# Interface mutations in a minibinder against a bacterial four-helix bundle protein

Target, a bacterial four-helix bundle protein: MKFEDLEVWKTSVELSILVYKQTKTLTDYGFKDQITRSALSIPSNIAEGFDRESNKETLYFLSVAKASCAELRTQIIIGEKVPFLNNEFSEYAKNETLKITTMLKALIRSRRSFN

Starting minibinder, 66 residues: DDDDDDDNEEKEEQIATLFEIYFQIEEIKQKVKKEGNGEKAKIIVRILEKMQDIINKMMREVAEKI

The two are predicted to dock like this:
């Protein structure tokens, strides 16, 4: 199975790309560094979870991806209000983190029934 | 607060069901590959992959309603 075929991976990659593009000119390097790391961690941990042979390890990496998505969502909300991020991107990204979290919850749930 | 959770939980359940079907198809693919290695087995695997593509499209459609 290729993790690149999973909808949740594709969505998280696209969001990561937009986070990089939307923060490219930011001069607050602490915020920029943290938000791009949180975004990258989502698809990276999805991919790593499906490279594992043990379902327990798969679930672990998926839980890390979900936590990173929550972290990213928080950083988007903060970034909008400071502001570091424009409102249009922030609204889009909040919706995408919600989709990703919902898909990750669903994926984790389906893997727990997997025996 | 509870209303938001109810809407997301329904879509989460729909997506979870789609993932379950996706992985059931993956198990069938592995069984076909193990028991067959001819042209008929390759055709069956290709059909199963197309079914998985449809499942992914259905997931995207449910997610777009979030």
């Amino acid at each position: 199975m290729k993790f690149e075929d999973l909808e949740v991976w594709k969505t998280s990659v696209e969001l990561s790309i937009l986070v990089y593009k939307q923060t490219k000119t930011l001069t607050d390097y602490g915020f920029k560094d943290q938000i791009t790391r949180s975004a990258l961690s989502i698809p990276s941990n999805i991919a790593e979870g499906f490279d594992r042979e043990s379902n327990k390890e798969t679930l672990y990496f998926l839980s890390v991806a979900k936590a990173s998505c929550a972290e990213l969502r928080t950083q988007i909300i903060i970034g909008e209000k400071v502001p570091f991020l424009n409102n249009e991107f922030s609204e889009y990204a909040k919706n995408e983190t919600l989709k990703i979290t919902t898909m990750l919850k669903a994926l984790i749930r389906s893997r727990r029934s997997f025996n | 607060d509870d209303d938001d959770d109810d809407d997301n939980e329904e879509k989460e359940e729909q997506i979870a069901t789609l993932f379950e079907i996706y992985f059931q198809i993956e198990e069938i693919k592995q069984k076909v590959k193990k028991e067959g290695n001819g042209e008929k087995a390759k055709i069956i695997v290709r059909i199963l992959e197309k079914m998985q593509d449809i499942i992914n499209k259905m997931m995207r459609e449910v997610a777009e309603k979030i």

The site centred on a helical stretch of the target from L98 to R111, together with F114, F50 and several residues near the N-terminus. Binder helix 1 lay along target M103 to F114 and reached M1 and L6. Binder helix 2 and the chain end met target D5, E7 and the region from L98 to M103.

All structures and mutational effects were derived from computation, and none was measured in the laboratory. Each candidate was made from, and compared with, the best design so far, called the template. Mutations always refer to the binder.

## 1. F23Y

F23, in helix 1, sat among target M1, F50, L107, R111 and F114. With tyrosine there, the candidate was predicted to bind far more weakly. The ring lost F50 but kept its other neighbours, suggesting that this largely nonpolar pocket accommodated the added hydroxyl poorly.

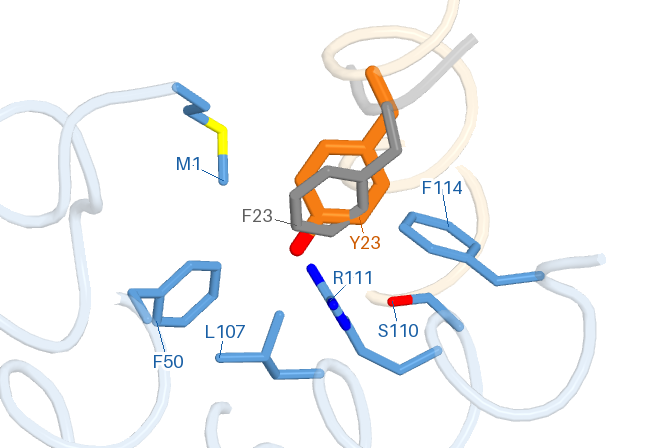
F23Y, with the old side chain in gray, the new one in orange, and target M1, F50, L107, S110, R111 and F114 in blue. The close-ups each come from a single predicted structure, whose polar contacts are dashed; the description keeps to bonds found in a majority of the models.

## 2. E13K

E13, in helix 1, formed a salt bridge with target R109. Reversing its charge left predicted binding about the same. K13 rested against R109 despite their like charges, so this bridge appeared dispensable, perhaps because binder E12 also paired with that arginine.

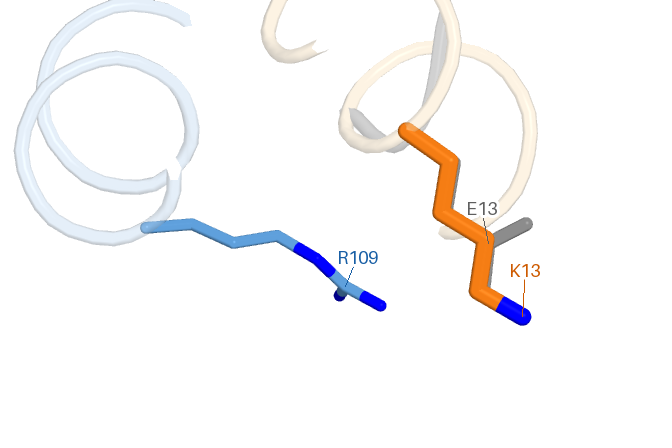
E13K beside target R109.

## 3. F19K

The helix 1 residue F19 lay against target A106 and L107. Far weaker binding was predicted for the lysine candidate, which could not be placed reliably on the target. A charged side chain probably made a poor substitute for an aromatic ring over this hydrophobic patch.

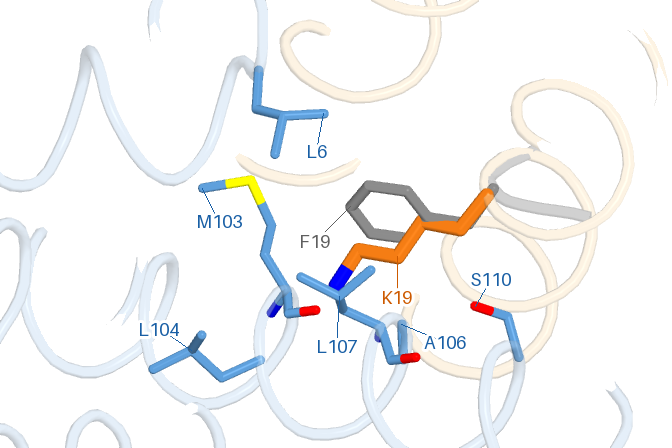
F19K laid onto the template's pose, with target residues including L6, M103, A106 and L107.

## 4. E20P

E20 contacted target S110 from within helix 1. The candidate was predicted to bind much more weakly. P20 still touched S110, but binder E13 and A16 lost target R109, and binder I15 lost target M103. Proline, which cannot donate a backbone hydrogen bond, likely distorted the helix.

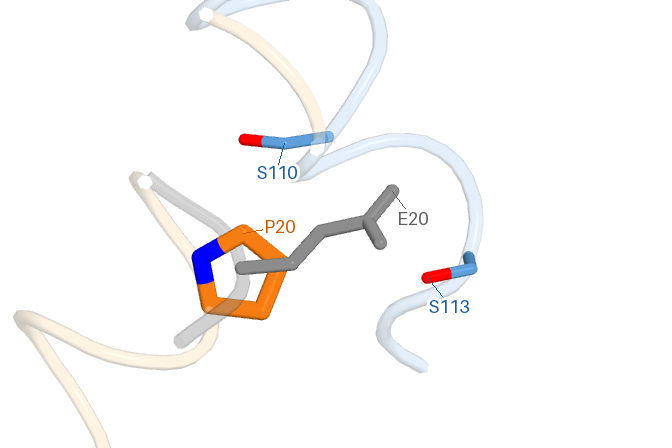
E20P near target S110 and S113.

## 5. F23E+R60Y

F23 occupied the pocket around target F50 and L107, while R60, in helix 2, formed a salt bridge with target E7. Predicted binding was far weaker, and no dependable arrangement of the complex emerged. A carboxylate facing the pocket and the removal of an ion pair could both have contributed.

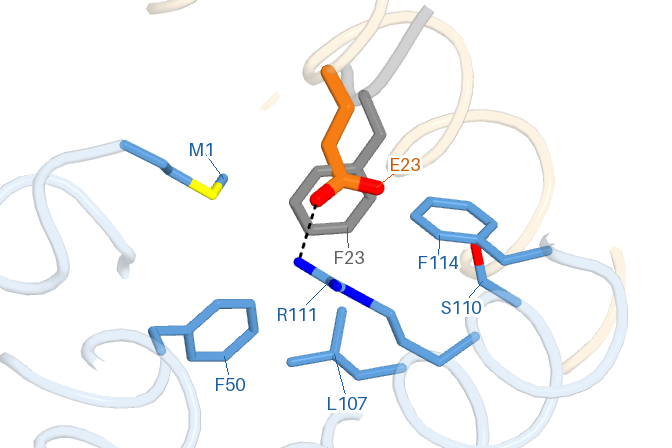
F23E with target residues including M1, F50, L107 and F114.

## 6. I15L+E27H

In helix 1, I15 touched target M103 and A106, and E27 grazed target F114. This candidate was predicted to bind about as tightly as the template. L15 kept only M103, H27 had no lasting partner, and binder E9 gained a salt bridge to target R109. Small losses and gains may have cancelled.

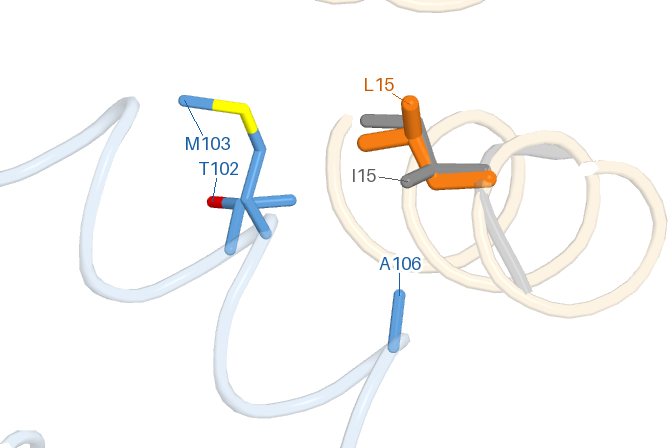
I15L beside target T102, M103 and A106.

## 7. N8L

N8, early in helix 1, made only marginal contact with target L98 and T102. The candidate was predicted to bind more tightly and became the template. Leucine settled against both residues, probably because its nonpolar surface suited L98 and the methyl group of T102 better than an amide did.

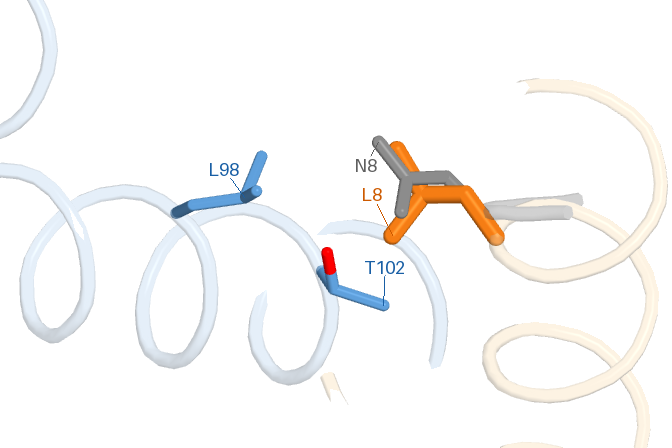
N8L beside target L98 and T102.

## 8. E20D+M59I

E20 rested against target S110, and M59, in helix 2, only brushed target E7. Tighter binding was predicted, and both mutations joined N8L in the template. D20 made hydrogen bonds to S110, including one involving the backbone, while I59 fitted against target E7 and M103. Either the shorter acid or the added packing could account for the gain, since neither was tried alone.

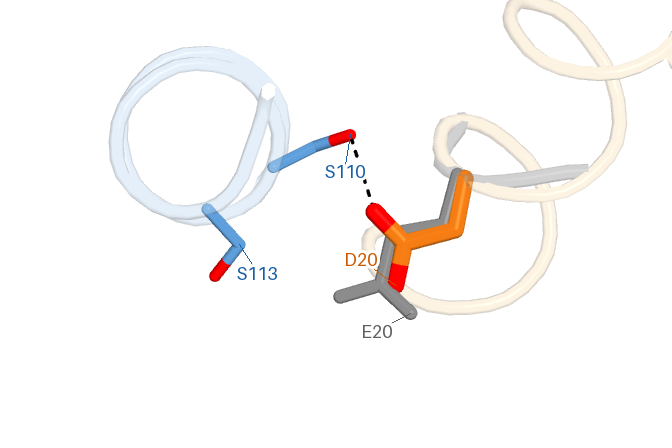
E20D near target S110 and S113.

## 9. I15V+D20E

I15 contacted target M103 and A106, and D20 was hydrogen-bonded to target S110. Together the mutations weakened predicted binding. V15 retained both neighbours, whereas E20 touched S110 without hydrogen bonds. This was consistent with a preference for a short polar residue at position 20, although the smaller valine may also have mattered.

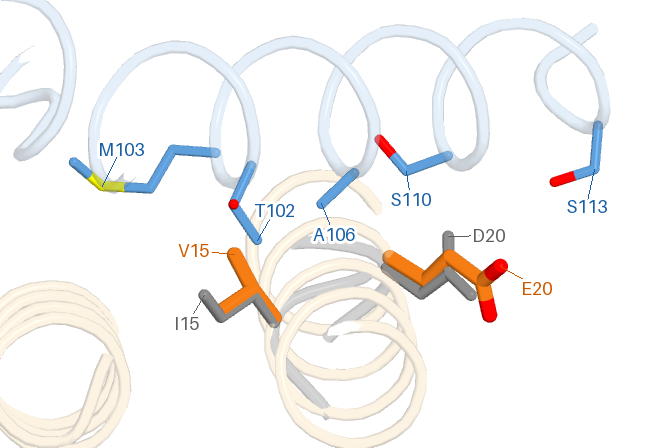
I15V+D20E with target residues including M103, A106 and S110.

## 10. K33I

K33, in helix 1, had no persistent contact with the target. Predicted binding was essentially unchanged. Isoleucine found no partner either, as expected for a position outside the interface.

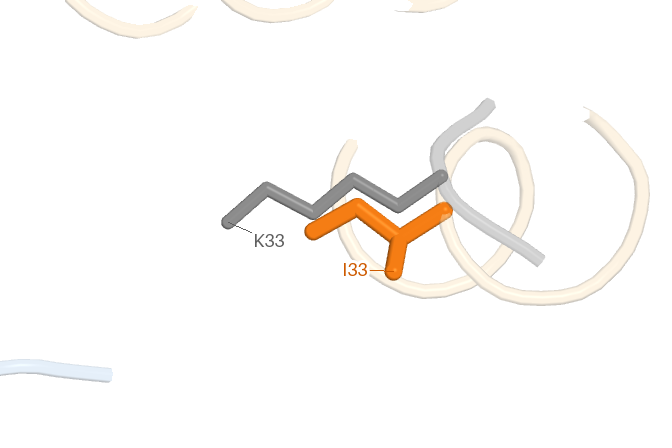
K33I, with no target residue near enough to be drawn.

## 11. E12D+I15Q

E12 lay along target K105, A106 and R109 and formed a salt bridge with the arginine, while I15 covered target M103 and A106. The candidate was predicted to bind far more weakly, and its position on the target was uncertain. Aspartate may have lacked the necessary reach, or glutamine may have been too polar for the patch.

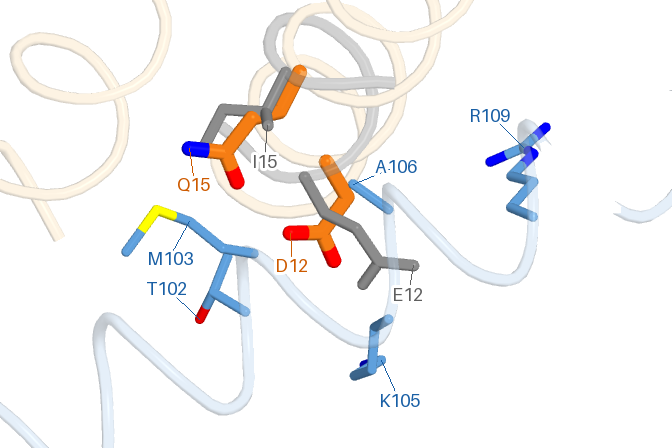
E12D+I15Q with target T102, M103, K105, A106 and R109.

## 12. L8F

In the current template, L8 leaned on target T102. Phenylalanine gave weaker predicted binding. It contacted target L98 instead, suggesting that the large, rigid ring fitted this edge of the site less well than leucine, although both are hydrophobic.

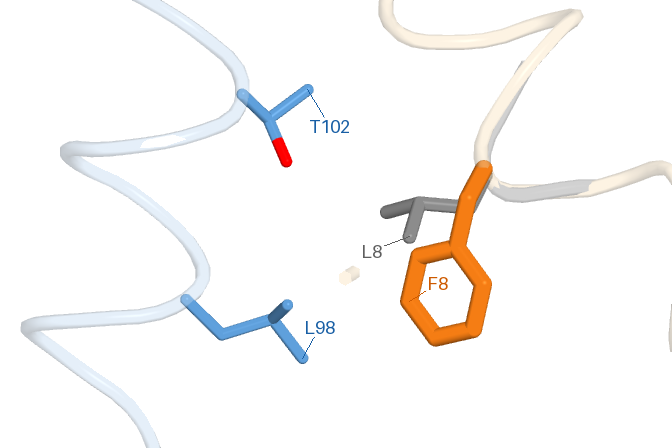
L8F beside target L98 and T102.

## 13. A63R+E64W

Near the end of helix 2, A63 touched target M103 and E64 formed a salt bridge with target K99. The candidate was predicted to bind more weakly. R63 had no stable partner, and W64 lay against target K99 and T102 without the ion pair. Binder L8 and I66 both lost T102, although binder E13 regained its bridge to target R109. The bulkier side chains may have shifted the binder.

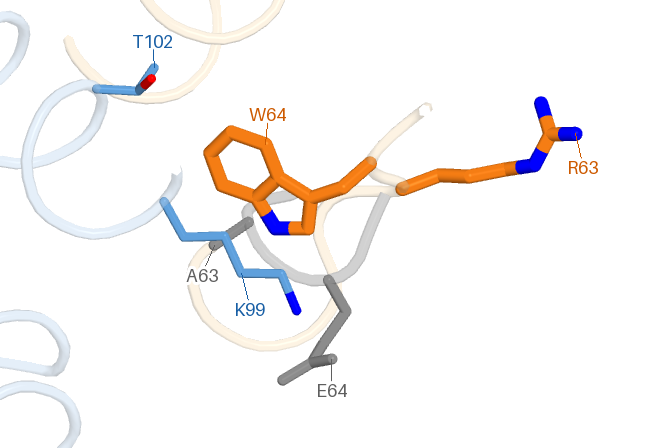
A63R+E64W with target K99 and T102, the old binder laid onto the new pose.

## 14. N56S

N56, in helix 2, made a hydrogen bond to the backbone of target D5. The mutation made little difference to predicted binding. Serine only skimmed target D5 and E7, so the lost bond probably contributed little.

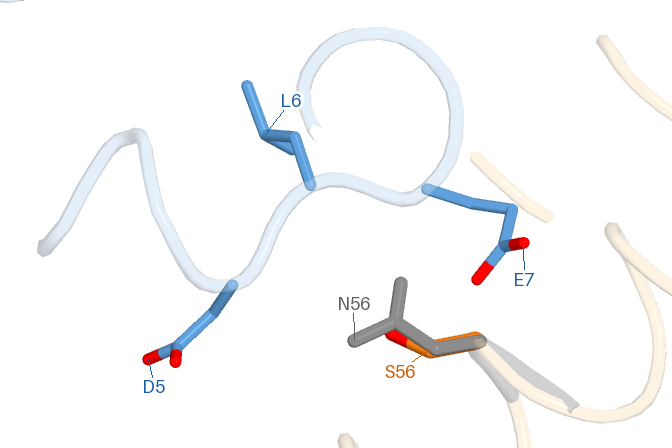
N56S near target D5, L6 and E7.

## 15. I66W

The C-terminal I66 nestled against target L98, K99 and T102. With tryptophan, the binder was predicted to bind far more weakly. W66 contacted target N95 and L98, binder L8 lost target T102, and binder E26 lost a hydrogen bond to the backbone of target M1. The indole was probably too large for the original niche and disturbed even distant contacts.

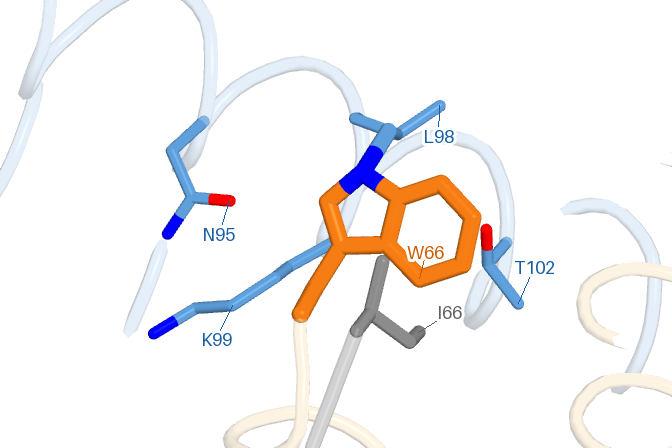
I66W with target N95, L98, K99 and T102.

## 16. E13K+D20T

E13 now only grazed target R109, while D20 made hydrogen bonds to target S110. Predicted binding matched the template's closely, and the template was retained. K13 remained marginal and T20 reproduced the hydrogen bonds, suggesting that a short polar side chain mattered more at position 20 than a negative charge.

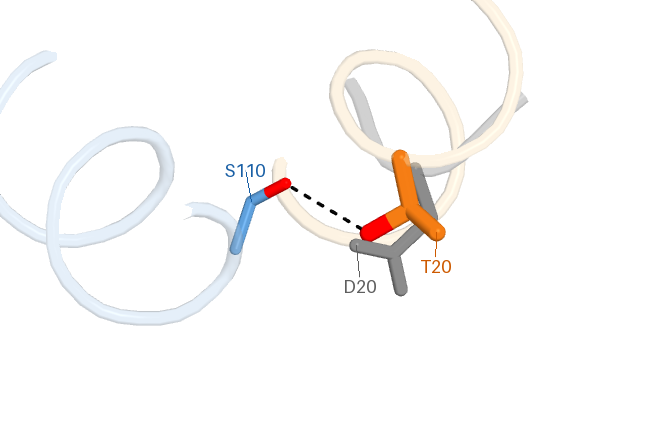
D20T beside target S110.

## 17. F23V+E26I

F23 filled its pocket, and E26, one helical turn away, touched target M1 and hydrogen-bonded to its backbone. Much weaker binding was predicted. V23 reached only target F114, and I26 kept M1 without the hydrogen bond. Binder Y22 and E27 also lost target L6 and F114, respectively. An underfilled pocket was a likely cause, though the two mutations were not separated.

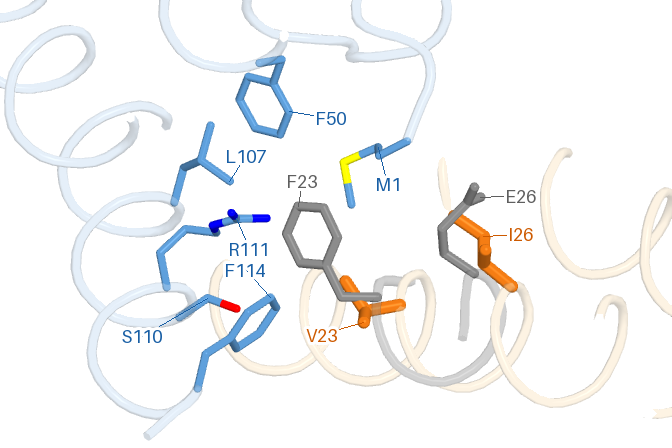
F23V+E26I with target residues including M1, F50, L107 and F114.

## 18. E13D+F23M

E13 lay at the fringe of target R109, and F23 contacted target M1, F50, L107, R111 and F114. This candidate was predicted to bind more weakly. D13 formed a salt bridge with R109, but M23 lost L107 and R111, and binder E26 lost its hydrogen bond to M1. Methionine apparently replaced the ring only in part, and the new ion pair did not compensate.

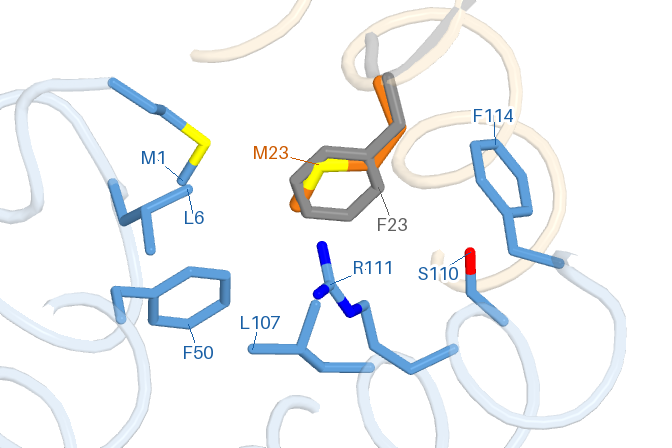
F23M with target residues including M1, F50, L107, R111 and F114.

## Final design and the target's preferences

The best design carried N8L+E20D+M59I. It was predicted to bind far more tightly than the starting minibinder, and its interface was modelled with confidence.

Final sequence: DDDDDDDLEEKEEQIATLFDIYFQIEEIKQKVKKEGNGEKAKIIVRILEKMQDIINKMIREVAEKI

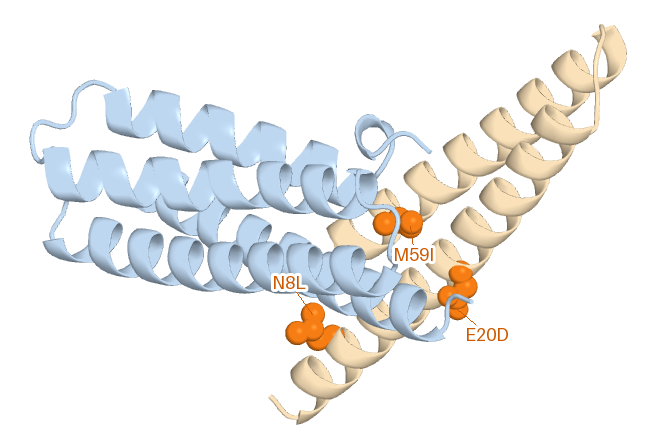
The final complex, with the target in pale blue, the binder in pale orange, and side chains that differ from the start as orange spheres.

The predictions favored a binder with closely fitted hydrophobic residues: phenylalanine at 23 in the pocket around target F50, phenylalanine at 19 over target A106 and L107, and leucine at 8 and isoleucine at 66 near target L98 and T102. Paired mutations suggested, less directly, an aliphatic residue at 15, isoleucine at 59 and alanine at 63 around target M103, with aspartate or threonine at 20 to hydrogen-bond to target S110. The best design also kept salt bridges from E12, R60 and E64 to target R109, E7 and K99, respectively, although none was tested alone.

Binder positions 13, 27, 33 and 56 tolerated substitution. The predictions disfavored proline within helix 1, charged or polar groups on the hydrophobic patches, smaller replacements for F23, and aromatic bulk at positions 8 and 66.